# Reshaping a nanobody against an acyl carrier protein

The target was an acyl carrier protein from Hyphomicrobiales, possibly a single domain of it. The binding site was mostly helical, with a methionine-rich patch, several acidic side chains and stretches of adjoining loop.

Target sequence: MMDVTHNVRAAIQEALQSILERPVELEPEMNIVADFGMDSMAIMDFCMALEDRFDVSIPLDKMAEIESVQDLSRTIETLLAKG

Starting nanobody (VHH): EVQLVESGGGLVQAGDSLRLSCTASGRSVDRLAIAWFRQAPGKEREFVSVILARYGATDYADSVRGRFSISADSAKNTVYLQMNSLKPEDTAVYYCAVGRPLRYLSRYSVEGYDHWGQGTQVTVSS

Modelled complex:
């Protein structure tokens, strides 16, 4: 339970560091679109990598609602809990 | 682990169309970025097109935009490159490739890809 939340946040941080090619210190309120300089293709590639890692599929309408790191983390955690 | 098999190449006349296929095994195309690259004699491999099938996201090199169309059939685990209005300068070996995870900045270059098919020859005579 505690490990799931830590693992999701760690995976988000690792993915951002790989895409940005620099260290990232993740804060829950950071905006995935605005704060990291990613275009729409980069954001989709980022999300696809997370879906693959956790073997989840974020519904596309839910994808459009995700703004912050915390939104993304909660969404993945919710999907993992159902499966 | 993932394996890619290209098919559909051949010899055609300028103005003709061809459709290339890239069938993946080992992993679902819905979990992959799949691209086509091509290599003409004496030149480096160059980006042609990419698809993220999960999201329906596509992009193209400027030299083929409007003439080529990339698509996916997830049920057949296959990506297609529809090549219309072919020109002699499209002559090349065409390769499909699987994108490295999280290497978006390299999406348009060979270093963004780590699994490659064997290639299929396309020859366009004038």
């Amino acid at each position: 339970m505690m490990d799931v939340t830590h693992n999701v946040r760690a995976a988000i941080q690792e993915a951002l560091q790989s895409i940005l090619e620099r260290p990232v210190e993740l804060e829950p309120e950071m905006n995935i679109v605005a704060d990291f300089g990613m275009d729409s293709m980069a954001i989709m590639d980022f999300c696809m990598a997370l879906e693959d890692r956790f073997d989840v599929s974020i519904p596309l309408d839910k994808m459009a609602e995700i703004e912050s790191v915390q939104d993304l983390s909660r969404t993945i955690e919710t999907l993992l809990a159902k499966g | 682990e993932v394996q890619l098999v290209e098919s559909g190449g051949g010899l055609v006349q300028a103005g003709d169309s061809l459709r290339l296929s890239c069938t993946a095994s080992g992993r679902s195309v819905d979990r992959l970025a799949i691209a086509w690259f091509r290599q003409a004699p004496g030149k480096e491999r160059e980006f042609v097109s990419v698809i993220l099938a999960r999201y329906g996201a596509t992009d193209y090199a400027d030299s083929v935009r409007g003439r080529f169309s990339i698509s996916a059939d997830s049920a057949k685990n296959t990506v297609y490159l529809q090549m219309n209005s072919l020109k002699p300068e499209d002559t090349a070996v065409y390769y499909c490739a699987v994108g490295r995870p999280l290497r978006y900045l390299s999406r348009y270059s060979v270093e963004g890809y780590d699994h490659w098919g064997q290639g299929t020859q396309v020859t366009v005579s004038s």

Every structure and binding outcome here came from computation, and none was measured. Each variant was built on the incumbent, the best design up to that point, and compared with it. All changes fell in the nanobody's binding loops, CDR1, CDR2 and CDR3. Residues are numbered sequentially along each chain, without an antibody numbering scheme.

## R54->I/Y55->H/Y104->S/L105->D

In CDR2, R54 formed a salt bridge with target E51, while Y55 lay against target M44, M48, L60 and M63. In CDR3, Y104 hydrogen-bonded to target D39 and L105 touched target E21. With all four replaced, predicted affinity fell sharply. No reliable pose emerged, so the cost of each change remained unclear.

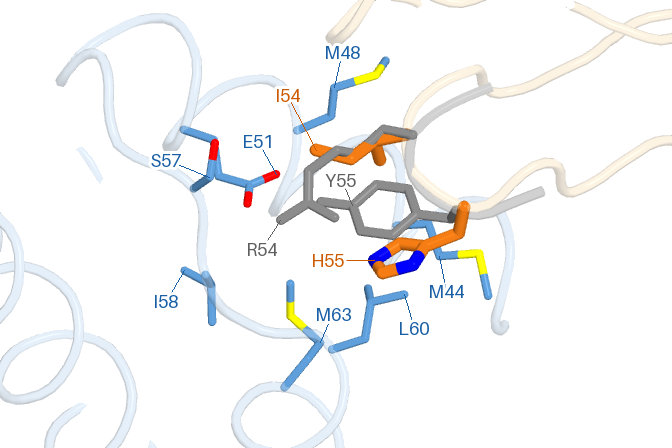
Y55->H and R54->I overlaid on the incumbent's pose near target M48, E51 and L60, with old side chains gray, new ones orange and target residues blue. Each close-up shows one of several predicted models, with close polar atoms joined by dashes; some don't hold up in repeat predictions, and the text doesn't count them.

## Y55->N

This variant changed only Y55, which combined its nonpolar contacts with hydrogen bonds to target E51 and the M48 backbone. The modelled interaction got much weaker, and the complex could not be placed with confidence. Asparagine can form hydrogen bonds, but was probably too short and polar to cover the patch beneath the tyrosine ring.

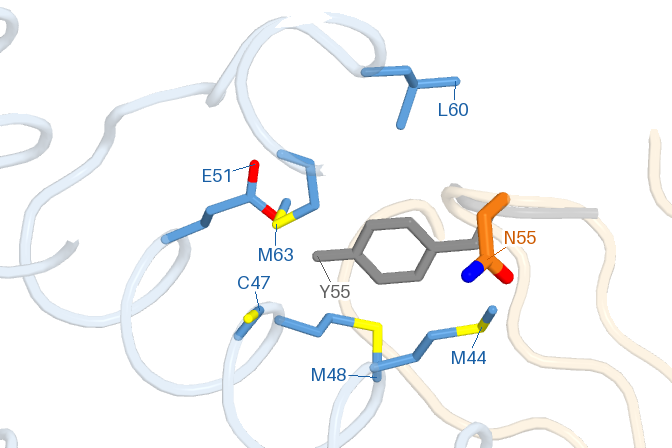
Y55->N overlaid on the incumbent's pose among target M44, M48, E51, L60 and M63.

## R54->K

Lysine replaced the CDR2 arginine that paired with target E51 and hydrogen-bonded to the target's I58 backbone. Predicted affinity held about level, and the starting design remained the incumbent.

K54 kept both interactions and added a hydrogen bond to target S57, while nanobody R31 gained a salt bridge to target D52. Either long, positive side chain apparently served, and the extra contacts brought no clear benefit.

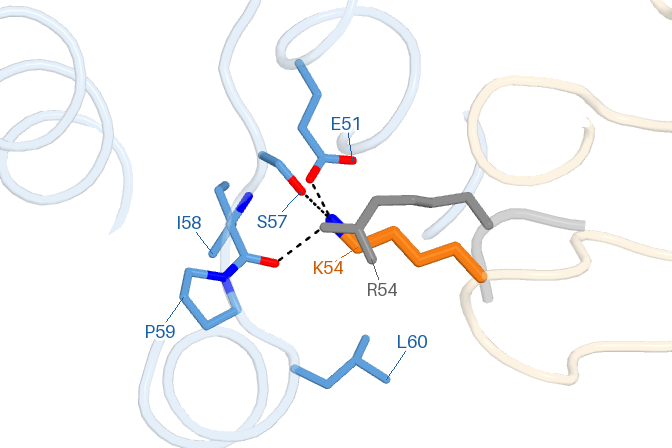
R54->K beside target E51, S57, I58 and L60.

## Y55->L/R107->Y

Leucine took the place of Y55 on the methionine patch, and tyrosine replaced R107, the CDR3 salt-bridge partner of target D45. The pair was predicted to impair binding severely and gave no dependable pose. Leucine lacks both ring and hydroxyl, but the lost charge at 107 could also have been responsible.

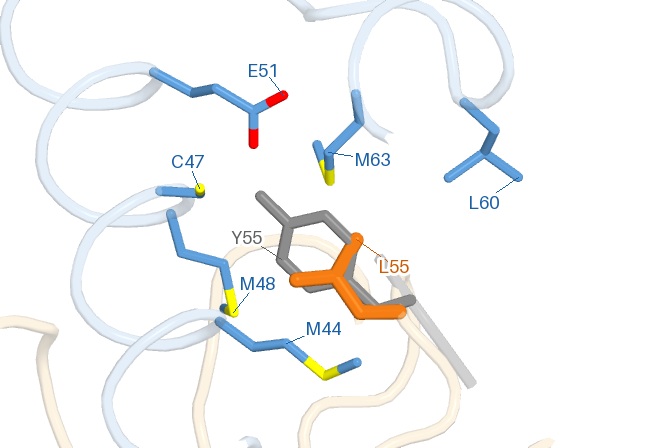
Y55->L with target M44, M48, E51, L60 and M63.

## R31->N/L52->M/L105->F/R107->N

Nanobody R31, in CDR1, formed a salt bridge with target D55, as R107 did with target D45. L52 in CDR2 rested on target M44, D45 and M48, and L105 on target E21. Changing all four was expected to hurt badly. The geometry was uncertain, though removing two positive charges facing an acidic surface was a plausible cause.

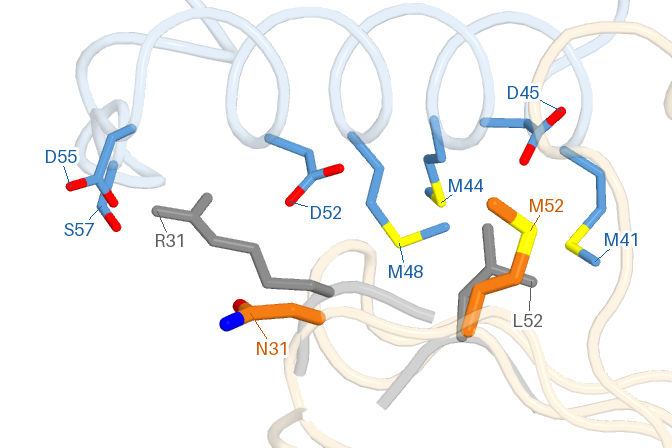
R31->N and L52->M overlaid on the incumbent's pose near target M44, M48, D52 and D55.

## L32->F

L32 in CDR1, which only grazed target M48, became phenylalanine. Predicted affinity fell. There was no trustworthy pose to explain why, although the larger ring may have disturbed the loop's shape.

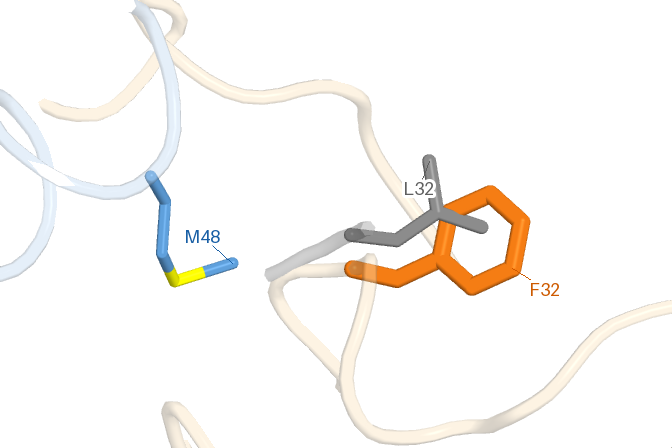
L32->F next to target M48.

## R31->P/Y104->V

Besides its salt bridge, nanobody R31 hydrogen-bonded to the target backbone at E51 and V56. Y104 covered target D39, M41 and A42. With proline and valine in their places, the modelled interaction became far weaker and the pose was unresolved. Neither new side chain can form hydrogen bonds, and proline may also have bent CDR1.

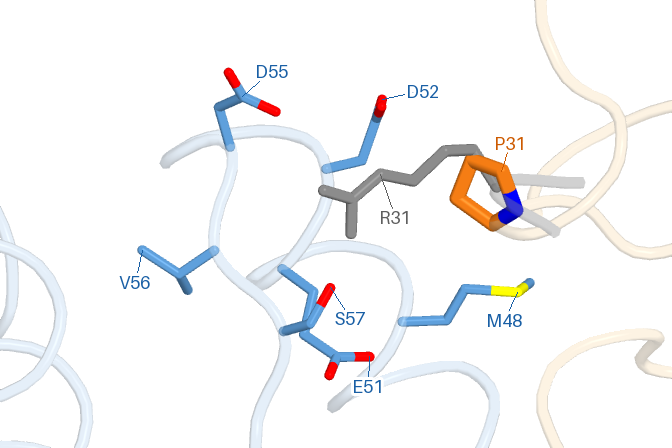
R31->P overlaid on the incumbent's pose near target E51, D52, D55 and V56.

## L32->W/Y55->S

Tryptophan replaced L32 at the fringe of target M48, and serine replaced Y55 over the methionine patch. Predicted affinity dropped steeply, with no convincing arrangement of the complex. This echoed the earlier single changes, which had likewise enlarged residue 32 or shrunk residue 55, so both may have contributed.

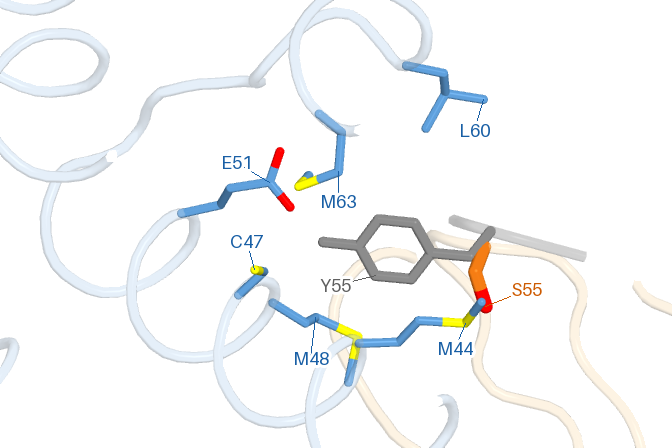
Y55->S overlaid on the incumbent's pose among target M44, M48, E51, L60 and M63.

## L52->F/R54->Y/Y55->N/L102->A

Three changes altered the CDR2 residues facing target M44, M48 and E51. The fourth shortened L102 in CDR3, which lay against target A15, S18, I19 and A49. The set was expected to hurt greatly, and its contacts could not be assigned. Y55->N had been very costly alone, so little could be learned about its companions.

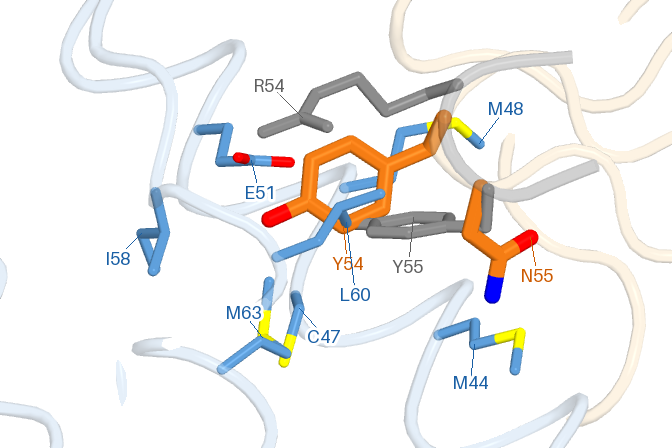
R54->Y and Y55->N overlaid on the incumbent's pose near target M48, E51, I58 and L60.

## A33->I/R103->S

Both original residues made only glancing contact, A33 in CDR1 with target M48 and R103 in CDR3 with target D45. Their replacement was predicted to improve binding, and this variant became the incumbent.

I33 brushed target D45 and M48, while S103 stayed at the margin of D45. Isoleucine may have filled spare room, but these contacts did not explain the gain, and neither change was tested alone.

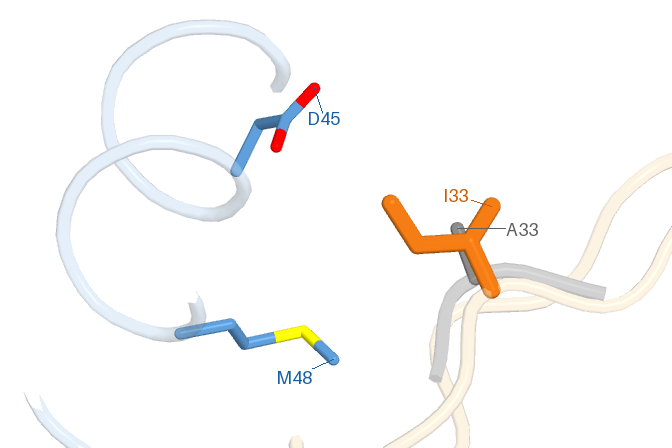
A33->I beside target D45 and M48.

## D30->M/L102->V

In the new incumbent, D30 of CDR1 scarcely reached target M48. Nanobody L102 retained its packing and made a backbone hydrogen bond to target D45. Substituting methionine and valine left the modelled interaction much weaker, without a reliable pose. Valine branches close to the backbone and might have strained CDR3, though the change at 30 could equally have mattered.

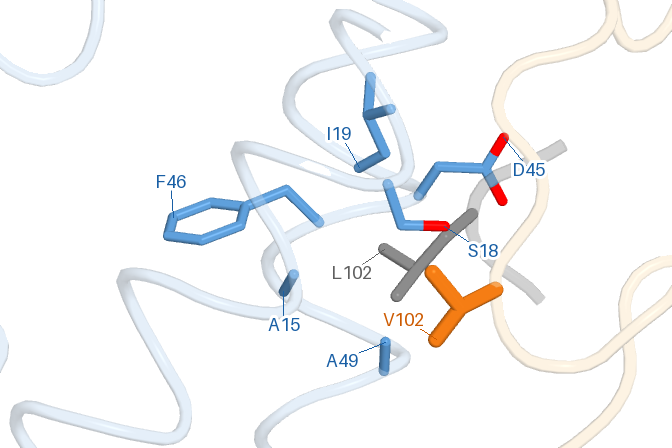
L102->V among target A15, S18, I19, D45 and A49.

## A57->G

This change removed the methyl group of A57, a CDR2 residue resting on target M44. Predicted affinity rose, and G57 was carried forward with I33 and S103.

The glycine only skimmed target M41 and M44, but nanobody Y55 now also reached target C47. Less bulk or a freer backbone may have let the tyrosine settle further into its patch.

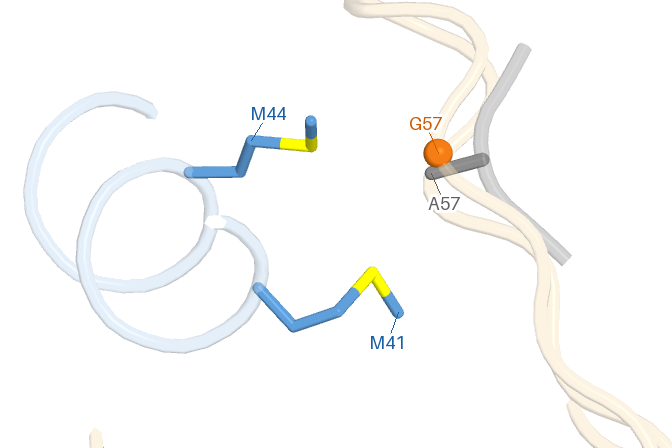
A57->G next to target M41 and M44.

## I33->F/V50->S/G57->T/S103->T

These four nanobody residues all touched the target lightly: I33 at D45 and M48, V50 of CDR2 at M41, G57 at M41 and M44, and S103 at D45. Together the changes were predicted to impair binding heavily. No clear pose was available, but three of them added bulk, so crowding was a possibility.

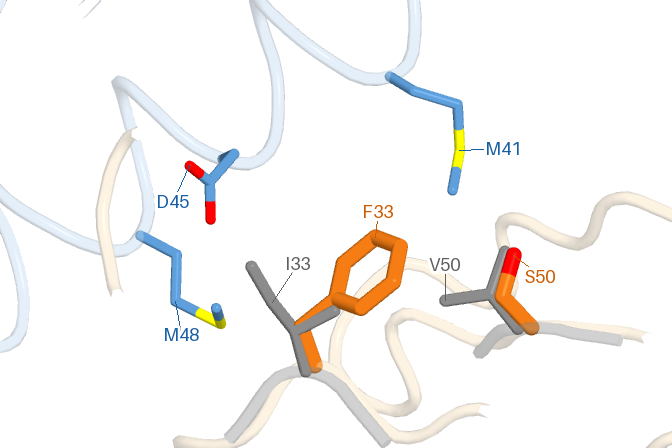
I33->F and V50->S with target M41, D45 and M48.

## D30->R/I33->R/G57->S/L102->W

Arginines replaced D30 and I33, both near target M48, and serine replaced G57 near target M41 and M44. Tryptophan took over from L102 against target A15, S18, I19 and A49. Predicted affinity fell a long way.

New contacts did form: nanobody R33 and R107 made salt bridges to target D45 and D39 respectively, and W102 reached target L50. However, Y55 lost target C47, and Y104 lost both its hydrogen bond to target D39 and its packing against M41. The larger side chains may have pushed the two tyrosines out of position.

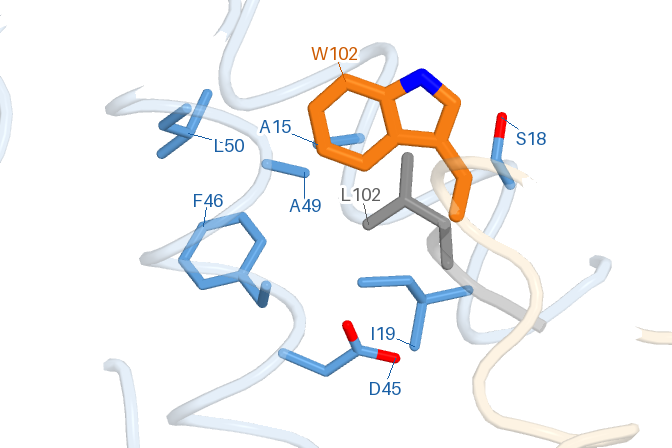
L102->W among target A15, S18, I19, A49 and L50.

## R54->K/T58->Y/L102->G/L105->N

In CDR2, R54 paired with target E51 and T58 grazed target M41. In CDR3, L102 covered the surface around target I19 and A49, and L105 leaned on target E21. With these four changed, the modelled interaction got stronger, and the variant became the incumbent.

K54 kept the salt bridge and engaged target S57 and L60, while Y58 remained peripheral. The G102 backbone hydrogen-bonded to target S18 as well as D45, and N105 added a hydrogen bond to target E21. Nanobody I33 and P101 now pressed against target M48, with P101 also meeting A49.

Glycine may have let CDR3 draw closer, and asparagine probably suited a glutamate neighbor better than leucine had. R54->K had been neutral alone, and the other changes were never isolated.

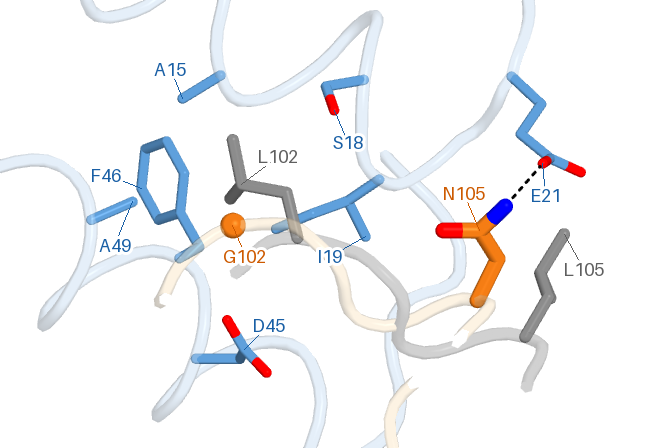
L102->G and L105->N near target S18, I19, E21, D45 and A49.

## K54->F/Y58->I

Phenylalanine replaced K54, which had polar links to target E51, S57 and the I58 backbone. Isoleucine replaced nanobody Y58 at the edge of target M41. The pair was expected to hurt, and the incumbent stayed.

F54 kept only the contact with target L60, and the new isoleucine was as peripheral as the tyrosine. Nanobody R31 gained a hydrogen bond to target S57, but this apparently could not offset the lysine's lost charge and hydrogen bonds.

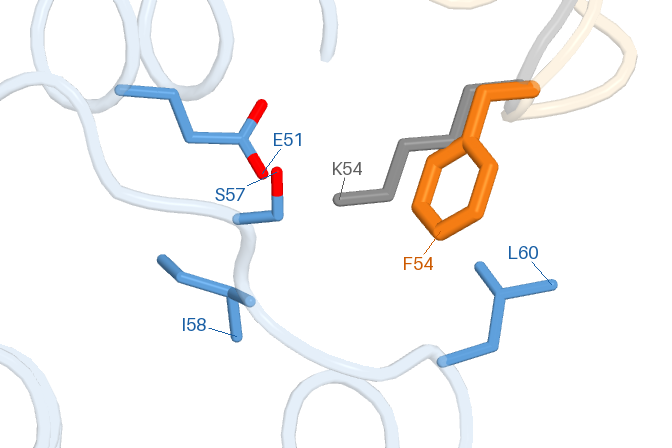
K54->F beside target E51, S57, I58 and L60.

## The final design

The best design carried A33->I/R54->K/A57->G/T58->Y/L102->G/R103->S/L105->N. Its predicted affinity was far above that of the starting nanobody, although confidence in the modelled interface was only moderate.

Final sequence: EVQLVESGGGLVQAGDSLRLSCTASGRSVDRLIIAWFRQAPGKEREFVSVILAKYGGYDYADSVRGRFSISADSAKNTVYLQMNSLKPEDTAVYYCAVGRPGSYNSRYSVEGYDHWGQGTQVTVSS

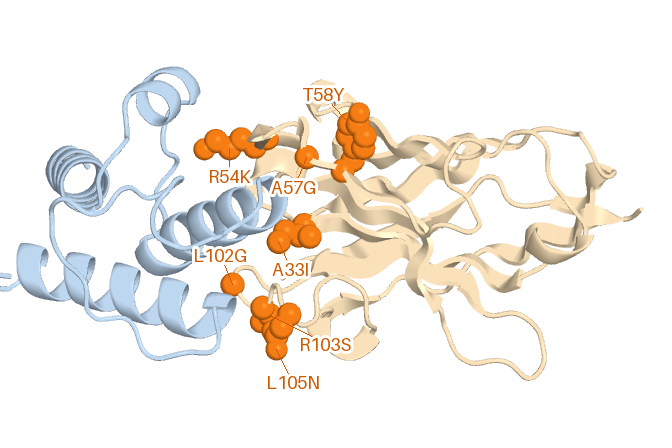
The final complex, with the target pale blue, the nanobody pale orange and side chains that differ from the start as orange spheres.

## What this target wanted

The predictions favored nonpolar cover for the patch around target M44 and M48, supplied by nanobody I33, L52, Y55 and P101. The evidence was clearest for Y55, whose ring packed there while it hydrogen-bonded to target E51. Every variant that replaced it fared far worse.

Around that patch, the models favored long, positive side chains: nanobody R27 for target D52, R31 for D55, lysine or arginine at 54 for E51, and R107 for D45. Of these positions, only 54 was changed alone, and 27 was never varied. Nanobody Y104 and N105 offered hydrogen bonds to target D39 and E21.

Small residues seemed to help the loops fit, with glycine favored at nanobody position 57 and, as part of a combination, at 102. The predictions argued against removing Y55, stripping away the positive charges or putting an aromatic ring at 32. More tentatively, they disfavored further bulk at 33 and 57 or tryptophan at 102, even where it created new contacts.